# Nanobody mutations against a SinR family protein

Target, a SinR family protein: MSAYMITYDLNKSGQDYDDVIKAIKDSSIAWCSYWKSSYLIKSNLTANQICDKIKSFLDTNDRLIIVETKKTNYQGWLSEEQWKFIKDNIFN

Starting nanobody, numbered sequentially along the chain: DVQLQASGGGSVQAGGSLRLSCVASQNISRFYGIGWYRQVPGSQRERVALIFEERIIYAGSVEGRFTISRDNAKNSIYLQMNNLKPEDSAVYYCRAVFGDIYWGQGTQVTVSS

Modelled complex:
Amino acid sequence: MSAYMITYDLNKSGQDYDDVIKAIKDSSIAWCSYWKSSYLIKSNLTANQICDKIKSFLDTNDRLIIVETKKTNYQGWLSEEQWKFIKDNIFN
Amino acid sequence: DVQLQASGGGSVQAGGSLRLSCVASQNISRFYGIGWYRQVPGSQRERVALIFEERIIYAGSVEGRFTISRDNAKNSIYLQMNNLKPEDSAVYYCRAVFGDIYWGQGTQVTVSS
């Protein structure tokens, strides 16, 4: 299983926005978002497969990228509880 | 998703007590952090009390006066607020970490001098 950072810029709101977020979560076995417009996820899917699940909710004015991350070389500035979740569920 | 419902706010005179409650839609033992934040208008929300792992962490301004507790059977956490001061007046929010960060609706606490 792999970890990914997904970041996006969506020109939509309300339910249309929520549908994209649901698609991100539905492609994931674990997720968190401690940032604006980004999700850190764990998935058994490839980036192509994840994108296939999301793209039907995107239009030409939206932007989204999925980048696989290393589970052994990471660092940041987060609270203890946020780090514990990431280490237990994403980078495990 | 996690839903949190905060209640128990009200108006009291300085030196009084209030007890806030927060009910979660999920088993609170699964959370990676659960606690209370407060906000006065125009300011950022600030942490008041947090349960994280087996530790309890309080803001210095409330230590000794406030007590956070939990009841796993009722999926609830509580904030007992004693010896209230006017500077404790704020909207109080419960907050949980389980993947995303989840916030309850605020409950107003007003302490008059």

All structures and binding effects described here were computed, not measured.

## Trial 1: Arg55→Leu/Ile101→Leu

Arg55→Leu/Ile101→Leu was predicted to strongly destabilize the complex, leaving no reliable pose. In the starting binder, CDR2 Arg55 formed a salt bridge with target Glu80, and CDR3 Ile101 rested against target Tyr34. Losing the charge seemed the likelier problem, although the mutations were not separated.

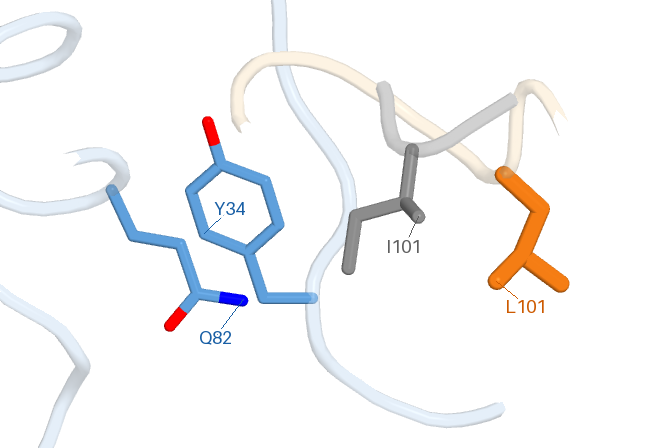
Ile101→Leu overlaid on the earlier pose near target Tyr34 and Gln82, with the old side chain gray, the new one orange and target residues blue. Each close-up shows one of several predicted models, with close polar atoms joined by dashes; the text follows the consensus of the predictions, so the two can differ.

## Trial 2: Arg55→His/Gly99→Leu

This pair was also predicted to destabilize the complex severely, with no dependable pose. Histidine, shorter and mostly neutral, would poorly replace arginine opposite target Glu80. Leucine may have crowded CDR3 where the Gly99 backbone had hydrogen-bonded to target Tyr34.

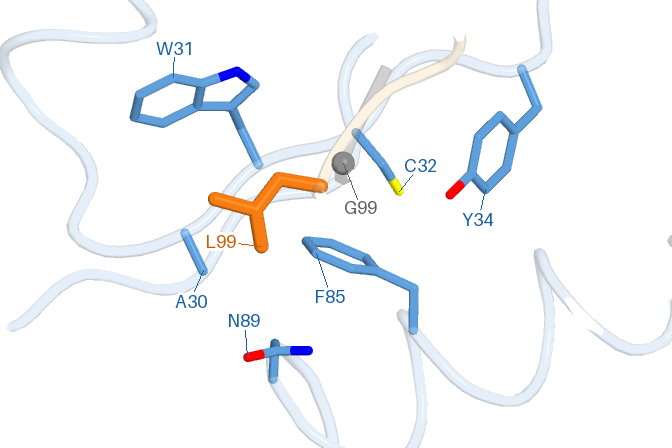
Gly99→Leu overlaid on the earlier pose near target Trp31, Cys32 and Tyr34.

## Trial 3: Phe52→Lys/Asp100→Met

Marked destabilization was predicted for Phe52→Lys/Asp100→Met, whose placement was uncertain. The CDR2 Phe52 ring had lain against target Glu80, Glu81 and Lys84, a broad contact that flexible lysine might not reproduce. Methionine could not keep Asp100's salt bridge to target Lys25 or readily replace its hydrogen bond to the target Ser33 backbone.

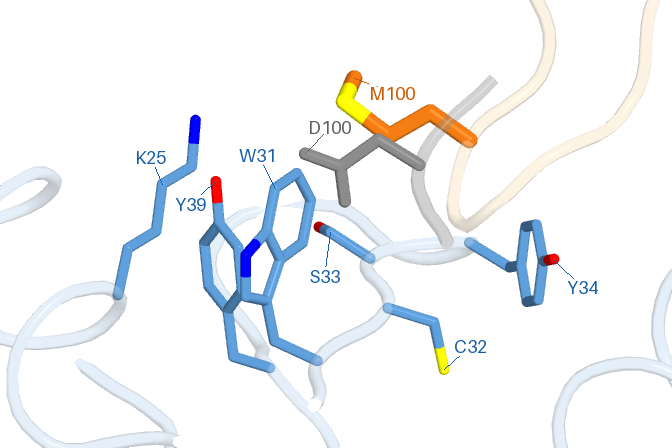
Asp100→Met near target Lys25, Trp31 and Ser33.

## Trial 4: Gly33→Ser/Ile57→Leu

Gly33→Ser/Ile57→Leu was predicted to destabilize the complex greatly, and no convincing pose emerged. The binder's CDR1 Gly33 had only grazed target Glu81, while CDR2 Ile57 had no consistent target contact. These contacts did not explain the result.

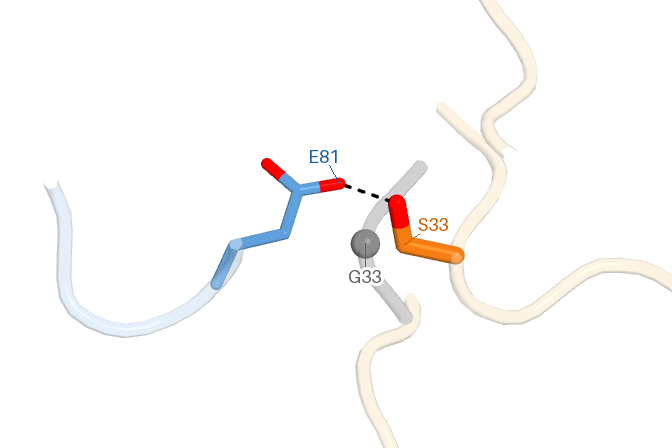
Gly33→Ser near target Glu81.

## Trial 5: Tyr32→Thr/Val97→Pro

The prediction for Tyr32→Thr/Val97→Pro was a large destabilization, without a trustworthy pose. CDR1 Tyr32 had lain along target helix residues Lys84, Phe85 and Asp88, hydrogen-bonding to Asp88 and Asn89. Threonine probably lacked that reach, and proline may have distorted CDR3 where Val97 met target Glu81.

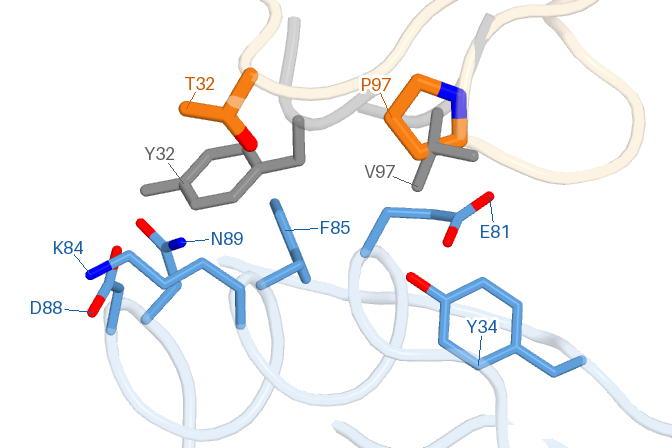
Tyr32→Thr/Val97→Pro overlaid on the earlier pose near target Glu81, Phe85 and Asp88.

## Trial 6: Phe31→Leu/Phe52→Tyr

Phe31→Leu/Phe52→Tyr was predicted to destabilize the complex. The binder adopted a different pose, with Tyr52 against target Lys53, Ser56 and Phe57 instead of Glu80, Glu81 and Lys84. Its CDR1 position 31 made no lasting target contact before or after. The added hydroxyl may have suited the original site poorly, or Leu31 may have reshaped its loop.

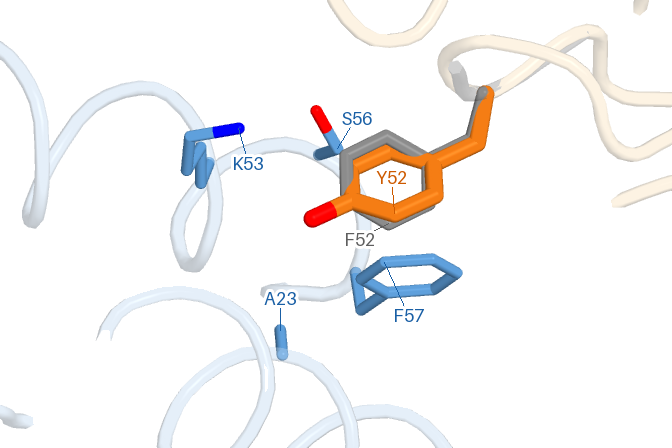
Phe52→Tyr near target Lys53, Ser56 and Phe57, with the old binder overlaid on the new pose.

## Trial 7: Tyr32→Lys/Glu53→Asp

Together these mutations were predicted to destabilize the complex sharply, leaving the pose unresolved. Lysine removed the binder's aromatic contact with the target helix and put a positive charge near target Lys84. CDR2 Glu53 had formed a salt bridge with that same residue, which the shorter aspartate might struggle to reach.

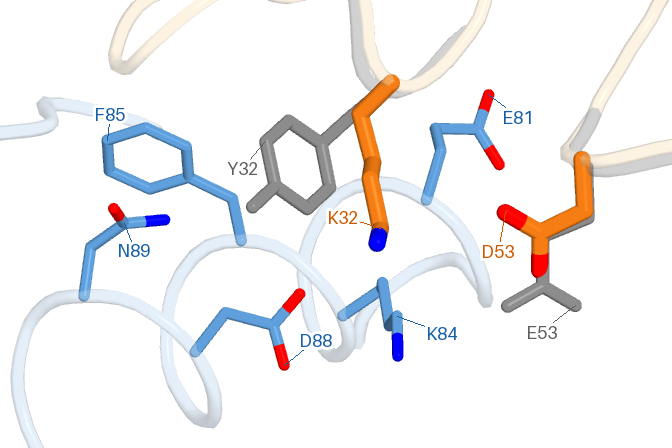
Tyr32→Lys/Glu53→Asp overlaid on the earlier pose near target Lys84, Phe85 and Asp88.

## Trial 8: Asp100→Ser

Asp100→Ser alone was predicted to strongly destabilize the complex, and gave no reliable pose. Serine removed the charge paired with target Lys25 and shortened the side chain at a position that had hydrogen-bonded to the target Ser33 backbone. The starting CDR3 arrangement apparently relied on these links. The starting binder remained the best design so far.

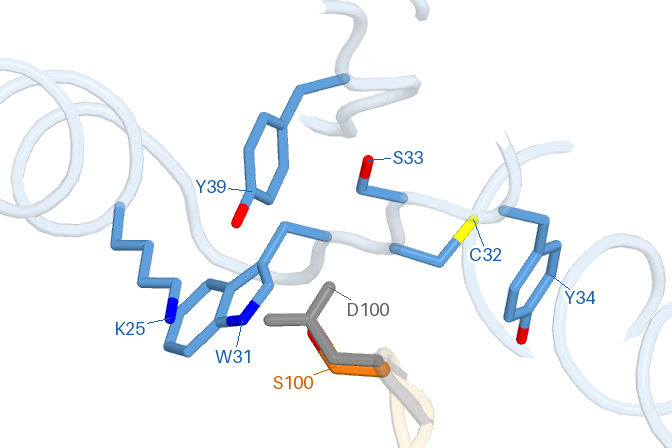
Asp100→Ser overlaid on the earlier pose near target Lys25 and Ser33.

## Trial 9: Arg95→Lys

Arg95→Lys was predicted to stabilize the complex and was carried forward. CDR3 Arg95 had formed a salt bridge with target Glu81, whereas Lys95 made no persistent target contact. The backbone hydrogen bond to target Tyr34 passed from binder Gly99 to Phe98, and Asp100 lost its bond to the target Ser33 backbone. The gain may therefore have come from CDR3 settling differently.

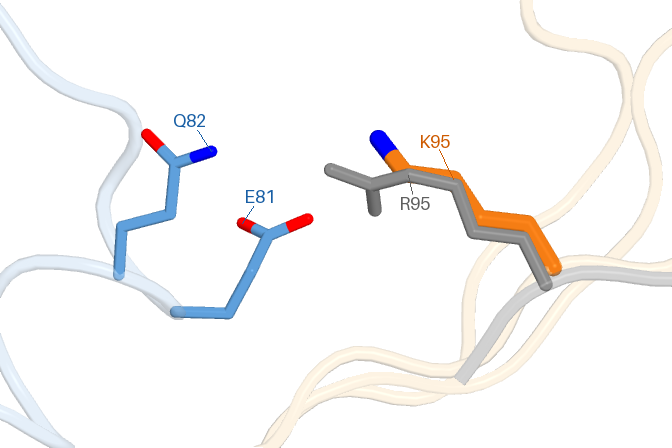
Arg95→Lys near target Glu81 and Gln82.

## Trial 10: Phe98→Tyr/Asp100→Ser

Added to the Lys95 binder, Phe98→Tyr/Asp100→Ser was predicted to stabilize the complex, giving a new best design so far. Tyr98 kept phenylalanine's backbone hydrogen bond to target Tyr34 and its contact with target Phe85. Ser100 exchanged the salt bridge to target Lys25 for a hydrogen bond to target Ser33. The contrast with trial 8 suggested that serine's effect depended on the surrounding loop, although neither mutation could be credited alone.

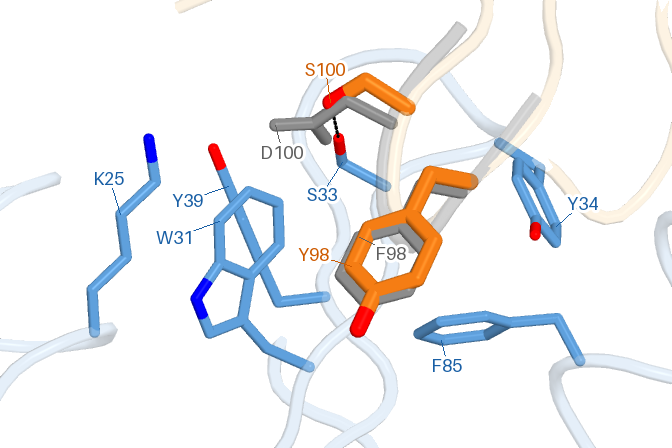
Phe98→Tyr/Asp100→Ser near target Lys25, Ser33, Tyr34 and Phe85.

## Trial 11: Ser100→Ala/Ile101→Leu

Further stabilization of the complex was predicted for Ser100→Ala/Ile101→Leu, and both mutations were kept. Ala100 gave up the hydrogen bond to target Ser33 and sat against target Trp31. Leu101 retained the contact with target Tyr34 and also reached Gln82, while binder Val97 lost contact with Tyr34. A better nonpolar fit against the two aromatic rings could explain the joint gain. Leucine's acceptance here also pointed toward Arg55→Leu as the trouble in trial 1, albeit in a different background.

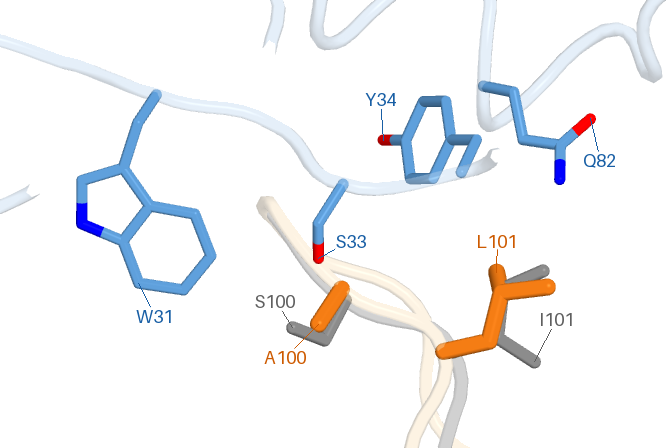
Ser100→Ala/Ile101→Leu near target Trp31, Ser33, Tyr34 and Gln82.

## Trial 12: Tyr32→Trp/Phe52→Ile

Relative to the best design so far, this pair was predicted to destabilize the complex severely, with no credible pose. Binder Tyr32 had by now added target Glu81 to its helix contacts. Tryptophan was bulkier and lacked the hydroxyl suited to target Asp88 and Asn89, while isoleucine removed the flat ring lying on target Glu80, Glu81 and Lys84.

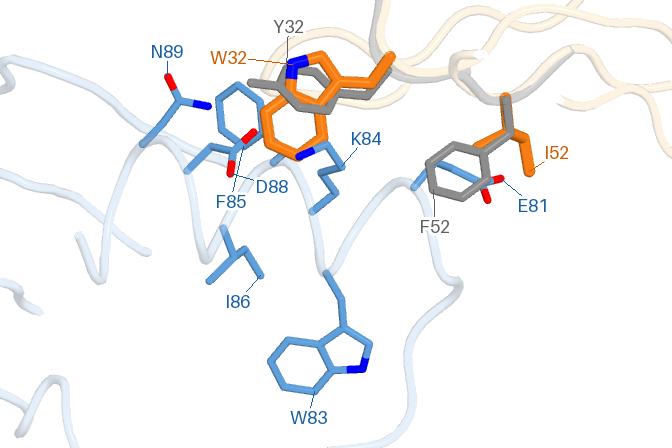
Tyr32→Trp/Phe52→Ile overlaid on the earlier pose near target Glu81, Lys84 and Asp88.

## Trial 13: Gly99→Pro

A large destabilization was predicted for Gly99→Pro, and the pose became uncertain. In the best design so far, binder Gly99 shared a backbone-to-backbone hydrogen bond with target Ser33. Proline has no amide hydrogen and restricts backbone angles, so it probably disrupted this close approach.

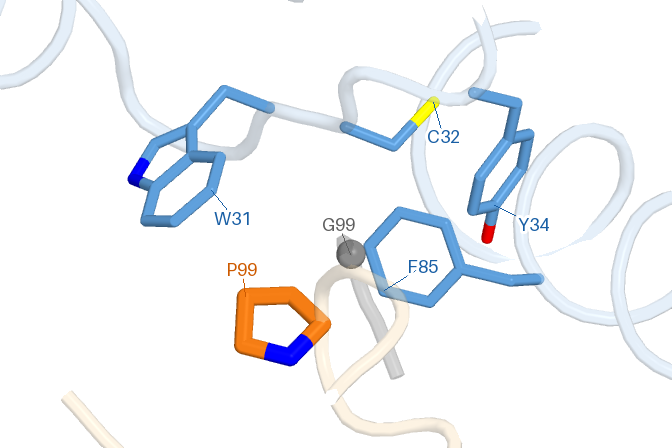
Gly99→Pro near target Trp31, Cys32 and Tyr34.

## Trial 14: Tyr32→Trp/Glu53→Asp

Tyr32→Trp/Glu53→Asp was predicted to destabilize the complex greatly, again without a dependable pose. Binder Glu53 had both lain against target Lys84 and paired with its charge. Shortening it could have weakened both interactions, while tryptophan may have disturbed Tyr32's hydrogen bonds to target Asp88 and Asn89.

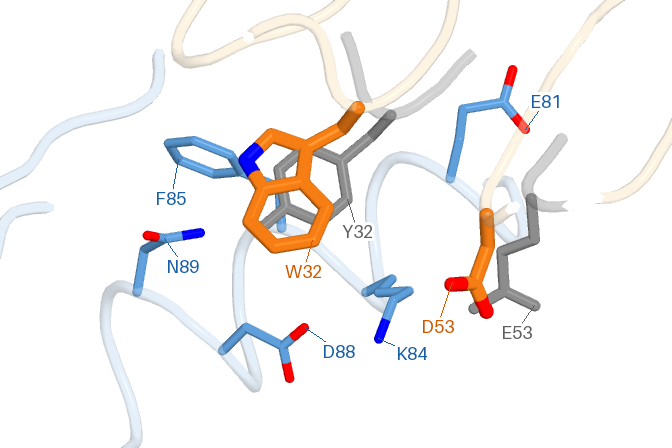
Tyr32→Trp/Glu53→Asp near target Lys84, Asp88 and Asn89.

## Trial 15: Tyr32→Asn

On its own, Tyr32→Asn was predicted to strongly destabilize the complex, and no reliable pose remained. Asparagine can form hydrogen bonds, but it probably could not cover target Glu81, Lys84 and Phe85 while reaching Asp88 and Asn89 as tyrosine had.

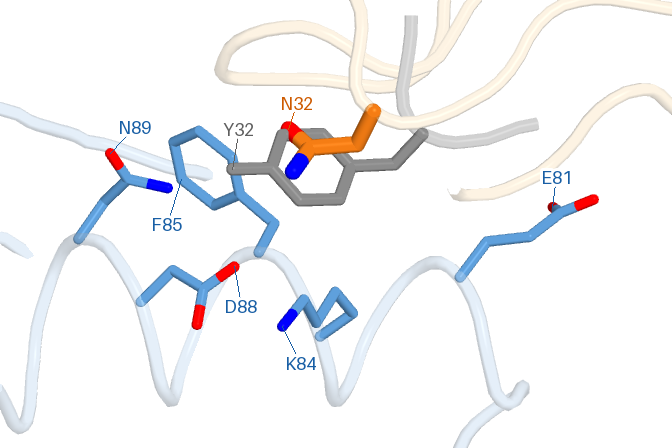
Tyr32→Asn near target Phe85, Asp88 and Asn89.

## Trial 16: Tyr32→Ser

Tyr32→Ser was likewise predicted to destabilize the complex sharply. Ser32 still touched target Glu81 and Lys84 and hydrogen-bonded to the target Phe85 backbone. However, it lost the packing against Phe85 and Asp88 and both original hydrogen bonds. A hydroxyl was apparently insufficient without the ring that positioned it.

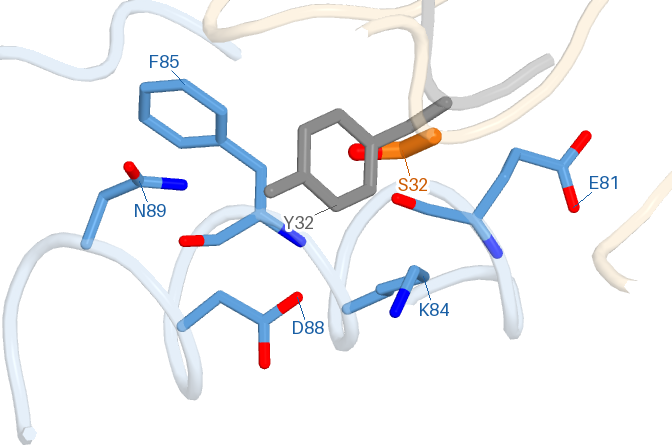
Tyr32→Ser near target Glu81, Lys84, Phe85 and Asp88.

## Trial 17: Arg55→Gly/Gly99→Arg

Severe destabilization was predicted for Arg55→Gly/Gly99→Arg, which could not be placed with confidence. Glycine at binder position 55 eliminated the salt bridge to target Glu80. Arginine at position 99 added bulk where the backbone met target Ser33, and may have crowded it.

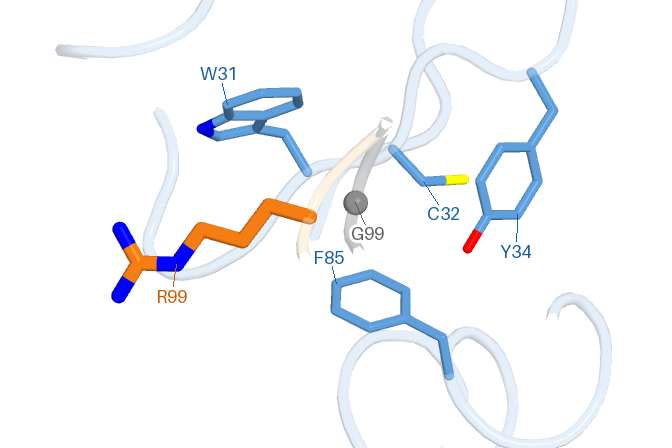
Gly99→Arg overlaid on the earlier pose near target Trp31, Cys32 and Tyr34.

## Trial 18: Tyr98→Arg/Leu101→Arg

Tyr98→Arg/Leu101→Arg was predicted to destabilize the complex greatly, leaving no convincing pose. Binder Tyr98 had nestled against target Phe85, and Leu101 against target Tyr34 and Gln82. Two long, charged side chains were probably costly to bury on this largely aromatic patch.

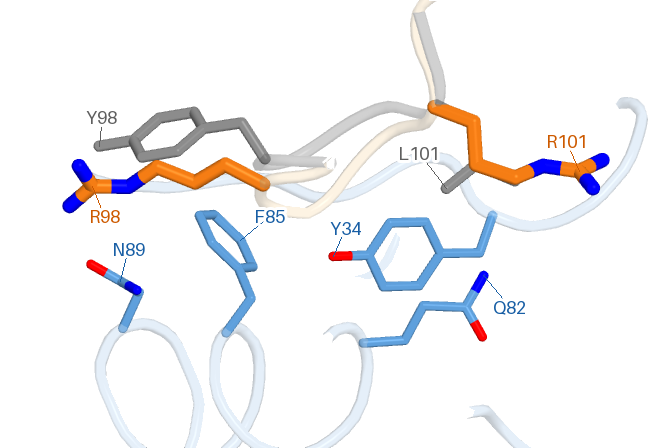
Tyr98→Arg/Leu101→Arg overlaid on the earlier pose near target Tyr34, Gln82 and Phe85.

## The final design

The best design overall came from trial 11 and carried Arg95→Lys/Phe98→Tyr/Asp100→Ala/Ile101→Leu, all in CDR3. Its complex was predicted to be far more stable than the starting one, with a confidently modelled interface.

Final sequence: DVQLQASGGGSVQAGGSLRLSCVASQNISRFYGIGWYRQVPGSQRERVALIFEERIIYAGSVEGRFTISRDNAKNSIYLQMNNLKPEDSAVYYCKAVYGALYWGQGTQVTVSS

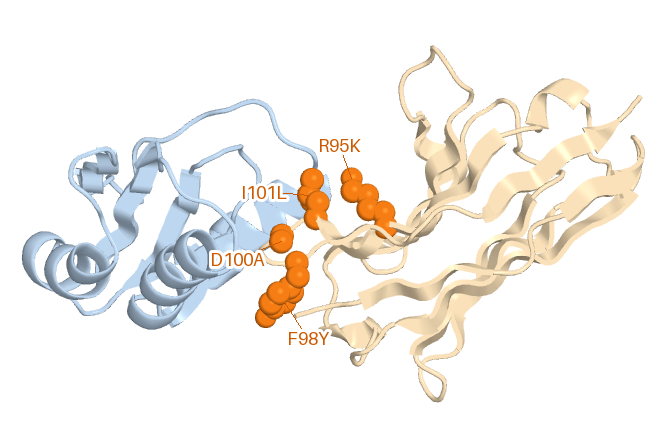
The final complex, with the target pale blue, the binder pale orange and side chains that differ from the start as orange spheres.

## What this target wants from a binder

Along the target helix spanning Glu80 to Asn89, the predictions favored tyrosine at binder position 32, with its ring for packing and hydroxyl for hydrogen bonding. Every replacement fared much worse, including asparagine and serine tested alone. They also favored keeping Phe52 against the helix, Glu53 opposite target Lys84 and Arg55 opposite target Glu80, although these were only changed in pairs.

Around target Trp31 to Tyr34, the predictions favored CDR3 backbone hydrogen bonds and mostly nonpolar contacts. That meant Val97 against target Glu81, an aromatic residue at 98 against Phe85, glycine at 99 beside Ser33, alanine at 100 against Trp31, and leucine at 101 against Tyr34 and Gln82. Lysine was preferred to arginine at 95 despite the lost salt bridge, and Asp100 became dispensable only in the altered loop.

The predictions argued against replacing Tyr32, removing Arg55's charge, shortening Glu53, putting proline or bulk at position 99, and placing arginines at 98 and 101 together.